# Substitutions in a nanobody against a Savagea L7Ae-family protein

The target was a ribosomal L7Ae/L30e/S12e/Gadd45 family protein from Savagea, possibly a single domain of it. Every structure and binding change described here was computed from predicted interfaces, and none was measured.

Target sequence: MSYEKVAKANQTIIGIKQTLKTIRAGKAVEIVIAHDADANLLLPILEEANKRQLPVTYVESKKALGEAAGIQVAASIVTLIE

Starting nanobody: QVQLVESGGGLVQAGGSLRLSCAASGSHVDFSVMGWYRQAPGKQRELVAAITFKSNVAYADSVKGRFTLSRDNAKNTVYLQMNSLKPEDTAVYYCNVMYDHPYWGQGTQVTVSS

The predicted pose of the binder on its target:
């Protein structure tokens, strides 16, 4: 399951700014997006992911995604790296 | 597999309106962010608008206030209402969904005459 993959990942990046940096450096393997995320925050991520054909996985809520990533706040995006 | 079927393009005078539709089918389309890109001759494809499954919408600055993107999740269809069209809106418009791969429609031509 997508939340389980996040919870078990050894290396994750959280947040929009760090995700963009990671994608542009060619280190991102998969992007997990909460479908209640703010679309304005997603635009640059989607453009870069589209260009690089990165897999995108969608999950139900920012709250559950943050919990899966092991943080005490909601997360709109969690990026998996090698 | 995801299939995207676009409709609604055409020729319109400046100041006019068009409504584009994109119906998505296949597994994994649920919960996806869907959007519209456009490509004018000699230019790179650019993002026009994107909508989340919860109908949160973002627009490119160049279309904000003139275009409205909505979705009908029961039909997995998104609609782009384009008002106050300008000649610079002339382009091929592509529907997009981002999942395991980017999926694209065939494109629909929008031509705005002066």
């Amino acid at each position: 399951m997508s939340y389980e993959k996040v919870a078990k990942a050894n290396q994750t990046i959280i947040g929009i700014k760090q995700t963009l940096k990671t994608i542009r450096a060619g280190k991102a393997v998969e992007i997990v997006i909460a479908h209640d995320a703010d679309a304005n925050l997603l635009l640059p991520i989607l453009e870069e992911a589209n260009k690089r054909q990165l897999p995108v996985t969608y999950v139900e809520s920012k709250k559950a995604l943050g919990e899966a990533a092991g943080i005490q706040v909601a997360a709109s995006i969690v990026t998996l790296i090698e | 597999q995801v299939q995207l079927v676009e409709s609604g393009g055409g020729l319109v005078q400046a100041g006019g309106s068009l409504r584009l539709s994109c119906a998505a089918s296949g597994s994994h389309v649920d919960f996806s962010v869907m959007g519209w890109y456009r490509q004018a001759p000699g230019k790179q494809r650019e993002l026009v608008a994107a909508i989340t499954f919860k109908s949160n919408v973002a627009y490119a600055d160049s279309v904000k206030g003139r275009f409205t993107l909505s979705r009908d999740n029961a039909k997995n269809t998104v609609y782009l209402q384009m008002n106050s069209l300008k000649p610079e809106d002339t382009a091929v418009y592509y529907c997009n969904v981002m999942y395991d791969h980017p999926y694209w429609g065939q494109g629909t031509q929008v031509t705005v005459s002066s």

Residues are numbered sequentially along each chain, without an antibody numbering scheme.

The starting design sat on the target with all three CDRs and some framework. In CDR1, F31 lay against target H35, S32 against target Y58, and V33 against target L46 and Y58. CDR2 covered target H35 and the stretch from D38 to L43, while framework L47 rested on target L43 and E47. In CDR3, M98 and Y99 hydrogen-bonded through their backbones to the target strand carrying V56 and Y58. Binder P102 and framework W104 both met target N50. This design served as the first lead.

## 1. M98N

With M98N in CDR3, the candidate scored about level with the starting design, which remained the lead. Methionine had packed against target L46, A49 and N50. Asparagine instead hydrogen-bonded to target N50 and the L54 backbone and touched V56, keeping the backbone bond to Y58. The polar gains may have roughly offset the lost hydrophobic packing.

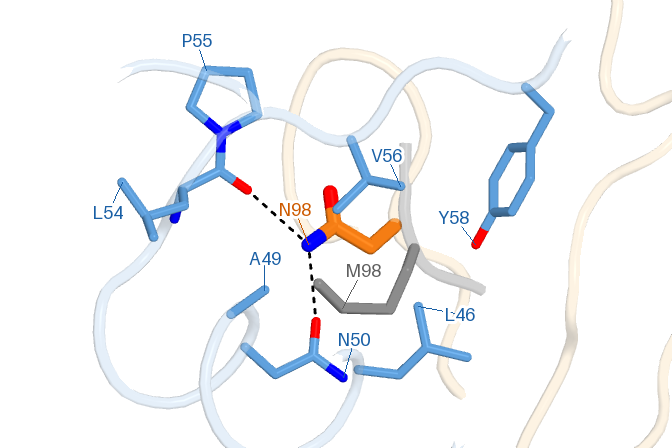
M98N, with the old side chain in gray, the new one in orange and target residues, including L46, N50, L54 and Y58, in blue. Each close-up shows one of several predicted models, with close polar atoms joined by dashes; the text goes by what most predictions agree on, which may be fewer bonds.

## 2. S32M

The CDR1 substitution S32M left computed binding essentially unchanged and was not kept. Serine and methionine both lay against target Y58. The longer side chain found no new partner, which probably explains why it added nothing.

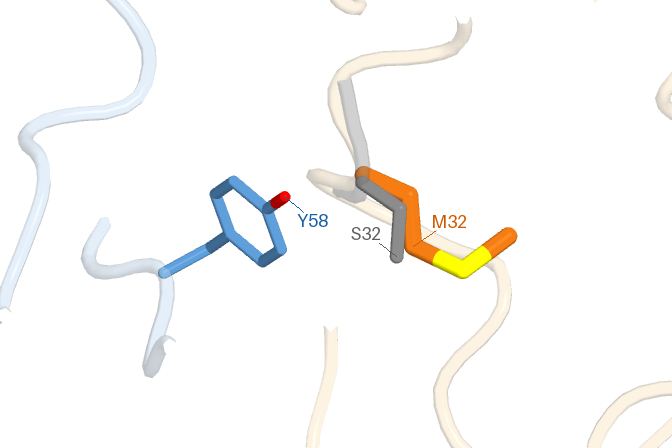
S32M beside target Y58.

## 3. K54S

K54S in CDR2 sent computed binding up, and this candidate became the current lead. Lysine had only leaned on target H35, whereas serine hydrogen-bonded to its backbone. Elsewhere, binder F31 gained packing against target Y58 and E60, and binder M98 against target Q53. A defined hydrogen bond plausibly anchored the loop better than a loosely resting side chain.

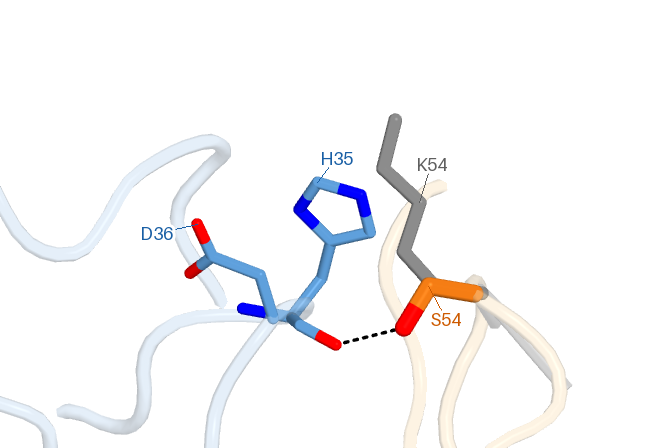
K54S near target H35 and D36.

## 4. M98N

Made on the lead carrying S54, M98N scored above it and was carried forward. Here methionine had lain against target N50, Q53, L54 and V56. Asparagine again hydrogen-bonded to target N50 and the L54 backbone, retaining the V56 packing and the backbone bond to Y58. Binder P102 also gained packing against target N50.

Asparagine made the same contacts as in candidate 1, but the methionine it replaced sat differently. With no packing against target L46 and A49 to surrender, the exchange may have cost less.

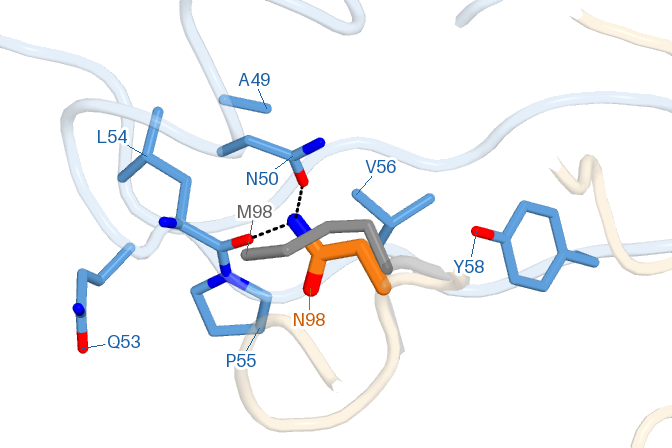
M98N among target N50, Q53, L54, V56 and Y58.

## 5. A58G

Computed binding went up with A58G in CDR2, giving a new lead. Alanine had packed against target A39, N40 and L43, which glycine only grazed. However, backbone hydrogen bonds appeared from binder L47 to target E47 and from binder Y59 to target N40. Removing the methyl group may have let the nanobody's main chain settle closer to this helix.

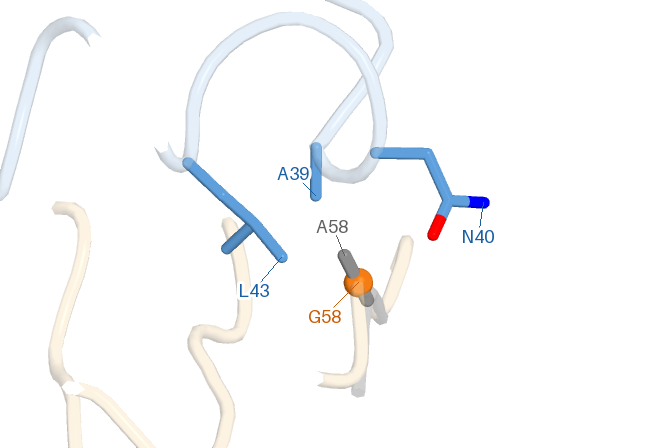
A58G facing target A39, N40 and L43.

## 6. V57S

The candidate with V57S in CDR2 scored much the same as the current lead and was set aside. Both side chains had only marginal contact with target A39 and N40, so exchanging a branched hydrophobic group for a hydroxyl apparently mattered little to the interface.

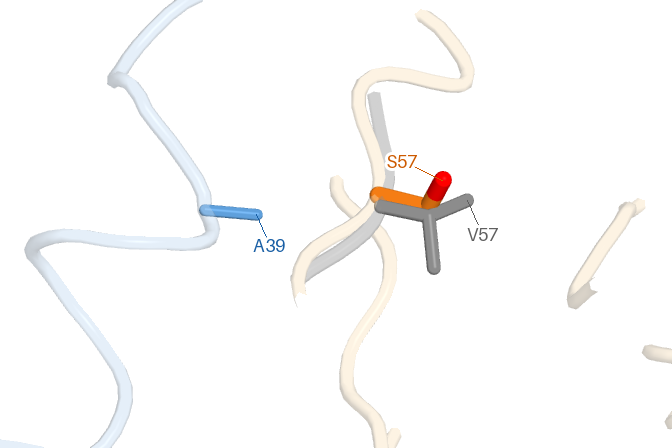
V57S near target A39.

## 7. F31G and D100R

Together, F31G in CDR1 and D100R in CDR3 raised computed binding, and both entered the lead. Phenylalanine had covered target H35, Y58, V59 and E60, while glycine just brushed H35 and Y58. Aspartate had hardly reached target Q53 and P55, but arginine packed against target T57 and formed a backbone-to-backbone hydrogen bond with V56. Binder Y99 lost its own bond to that backbone, and binder N98 gained one.

The rearranged pairing along the target strand may have outweighed the lost aromatic packing, though neither substitution could be credited separately.

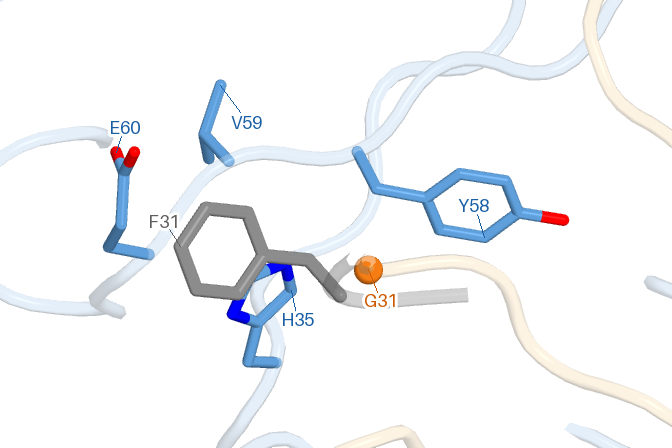
F31G with target H35, Y58, V59 and E60.

## 8. G31R and G58N

Combining G31R in CDR1 with G58N in CDR2 gave a candidate that scored far below the current lead, and both glycines stayed. They had lain lightly against the target, G31 by H35 and Y58, and G58 by A39, N40 and L43. The new complex could not be placed reliably, so its contacts offered no explanation. Crowding at position 58 would fit the earlier gain from removing a methyl there, but either substitution could have been responsible.

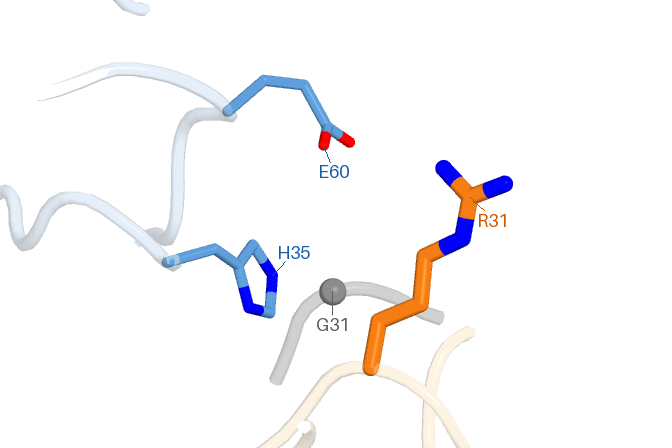
G31R with target H35 and E60.

## 9. R100K

R100K in CDR3 made no real difference to computed binding, so arginine stayed. Lysine reproduced both the backbone pairing with target V56 and the packing against T57. This suggested that the main chain and a long side chain sufficed, with no particular need for arginine's guanidinium group.

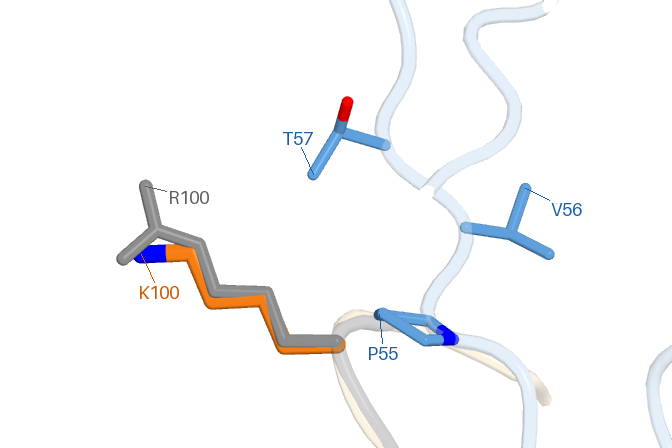
R100K alongside target P55, V56 and T57.

## 10. G31P

Computed binding went down with G31P in CDR1, and the lead kept its glycine. Proline packed against target H35, which glycine had scarcely touched. Yet binder T52 lost its packing against target A39, and binder P102 its packing against target N50. Proline's ring restricts the backbone and may have shifted the nanobody enough to loosen these other contacts.

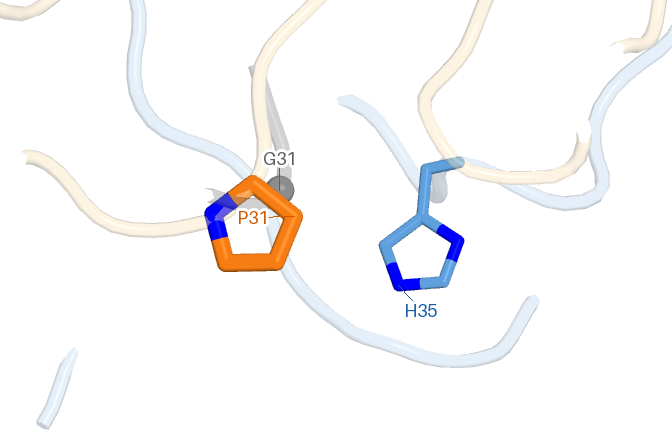
G31P next to target H35.

## 11. P102M

The CDR3 substitution P102M scored far below the current lead and was dropped. Methionine met target N50 and Q53 just as proline had, so the local contacts did not explain the fall. Elsewhere, binder W104 came away from target N50, and binder T52 lost a hydrogen bond to the target H35 backbone. Proline's rigidity may have been holding CDR3 in a shape that supported the wider interface.

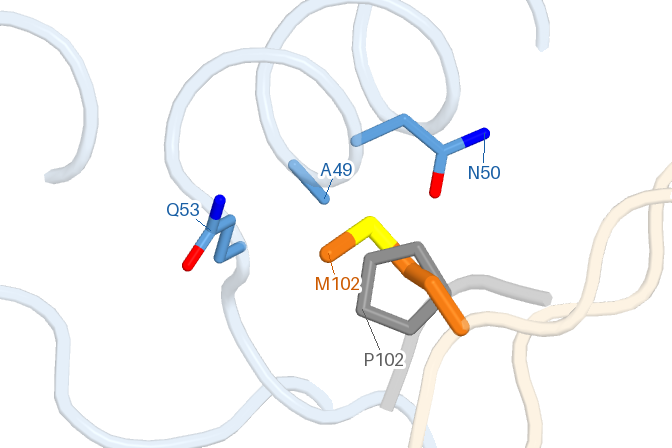
P102M by target A49, N50 and Q53.

## 12. T52N and N98P

Pairing T52N in CDR2 with N98P in CDR3 lowered computed binding, and neither was kept. Threonine had bonded to the target H35 backbone and packed against A39, whereas asparagine bonded to the A37 backbone. At position 98, proline retained only the backbone bond to target Y58, giving up the bonds to N50, L54 and V56 and the V56 packing.

Binder V33 also left target L46, and binder S54 and Y59 lost their bonds to target H35 and N40, respectively. Proline's lack of a side-chain amide was a plausible cause, but T52N could also have contributed.

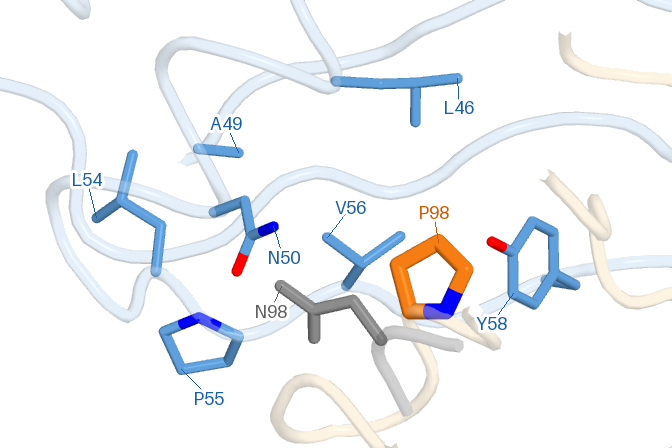
N98P with target N50, L54, V56 and Y58.

## 13. S54R

With S54R in CDR2, the candidate scored above the current lead and replaced it. Serine's bond to the target H35 backbone gave way to arginine packing against H35 and D36 and hydrogen-bonding to the E60 backbone. Binder T52 also lost its bond to target H35.

Length and positive charge alone seemed insufficient, since lysine had scored below serine in an earlier background. Serine and arginine each reached the target's backbone with a hydrogen bond, and arginine added packing as well.

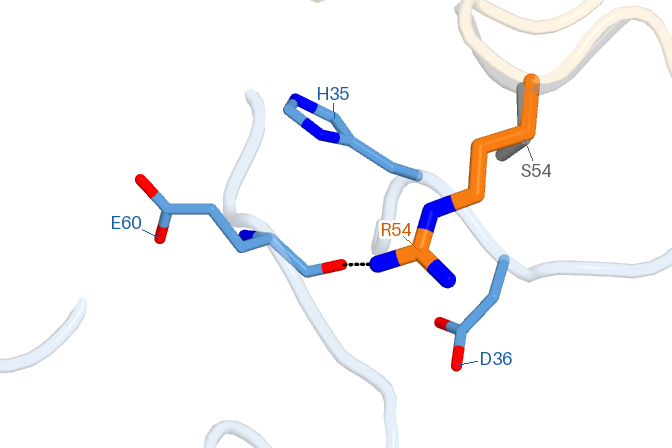
S54R with target H35, D36 and E60.

## 14. V57G

V57G in CDR2 brought computed binding down, so valine remained. Neither residue did more than skim target A39 and N40. Binder V33 gained a backbone bond to target Y58, and binder T52 gained packing and a bond with target A37. Against that, binder G31 lost a backbone bond to target H35, binder N98 its bond to target V56, and binder P102 its packing against target N50. Since serine had been tolerated here, glycine's extra flexibility may have unsettled the pose.

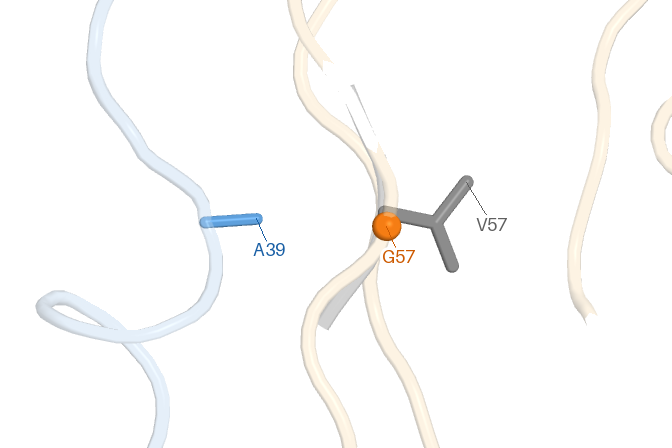
V57G near target A39.

## 15. Y99I

The candidate carrying Y99I in CDR3 scored on a par with the current lead and was not adopted. Tyrosine had packed against target Y58, while isoleucine made only glancing contact with V56 and Y58. Binder G31 also lost its backbone bond to target H35. Neither interaction appeared essential.

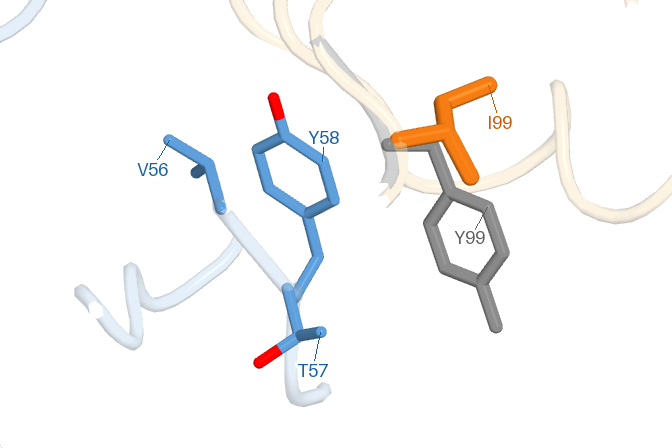
Y99I alongside target V56, T57 and Y58.

## 16. S55G and P102N

Computed binding fell when S55G in CDR2 was combined with P102N in CDR3, and the lead was unchanged. Position 55 had no lasting target contact as either residue. Proline had packed against target N50 and Q53, while asparagine touched and hydrogen-bonded to N50 alone.

Binder Y37 and N96 lost their own bonds to target N50, with Y37 packing there instead, and binder V33 left target L46. The new amide may have competed for N50, although S55G could not be ruled out as a cause.

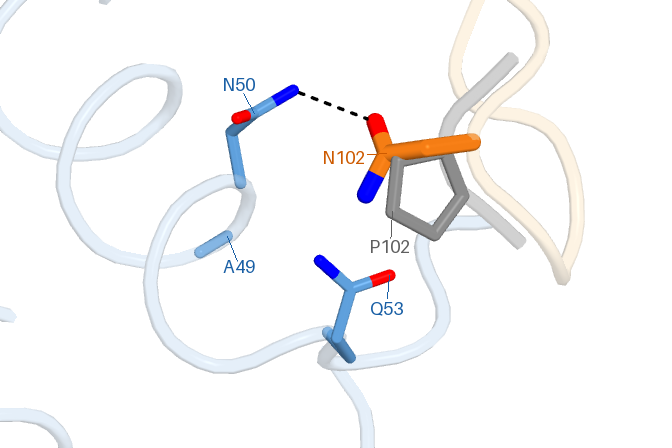
P102N by target A49, N50 and Q53.

## The final design

Candidate 13 was the best overall. It differed from the start by F31G, K54R, A58G, M98N and D100R, scored far above it, and had a confidently predicted interface.

Final nanobody: QVQLVESGGGLVQAGGSLRLSCAASGSHVDGSVMGWYRQAPGKQRELVAAITFRSNVGYADSVKGRFTLSRDNAKNTVYLQMNSLKPEDTAVYYCNVNYRHPYWGQGTQVTVSS

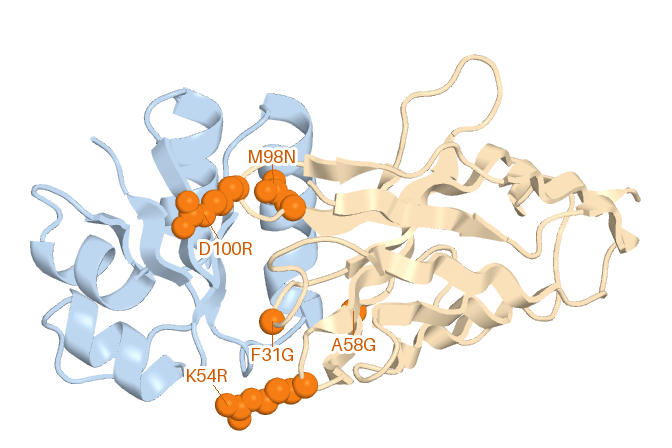
The final complex, with the target in pale blue, the nanobody in pale orange and side chains that differ from the start as orange spheres.

## What the predictions favor

The predictions favored hydrogen bonds to the target's backbone, supported by compact packing. Along the target's L54 to Y58 stretch, they preferred asparagine at binder position 98 once K54 had been replaced, with arginine or lysine at binder position 100 pairing through its backbone with target V56. Target N50 was a hub, hydrogen-bonded by binder Y37, N96 and N98 and flanked by binder P102 and W104.

Around target H35, D36 and E60, binder position 54 did best with a side chain that bonded to the backbone, especially arginine. The target helix from A39 to E47 favored glycine at binder position 58, with binder V33 and L47 supplying hydrophobic contact. Glycine also served at binder position 31, though it was only introduced alongside D100R.

The predictions argued against replacing binder P102, or placing proline at binder position 31 or glycine at 57. The pair G31R and G58N was strongly disfavored, and T52N with N98P less so. Binder positions 32 and 99 tolerated the alternatives tried, without a predicted gain.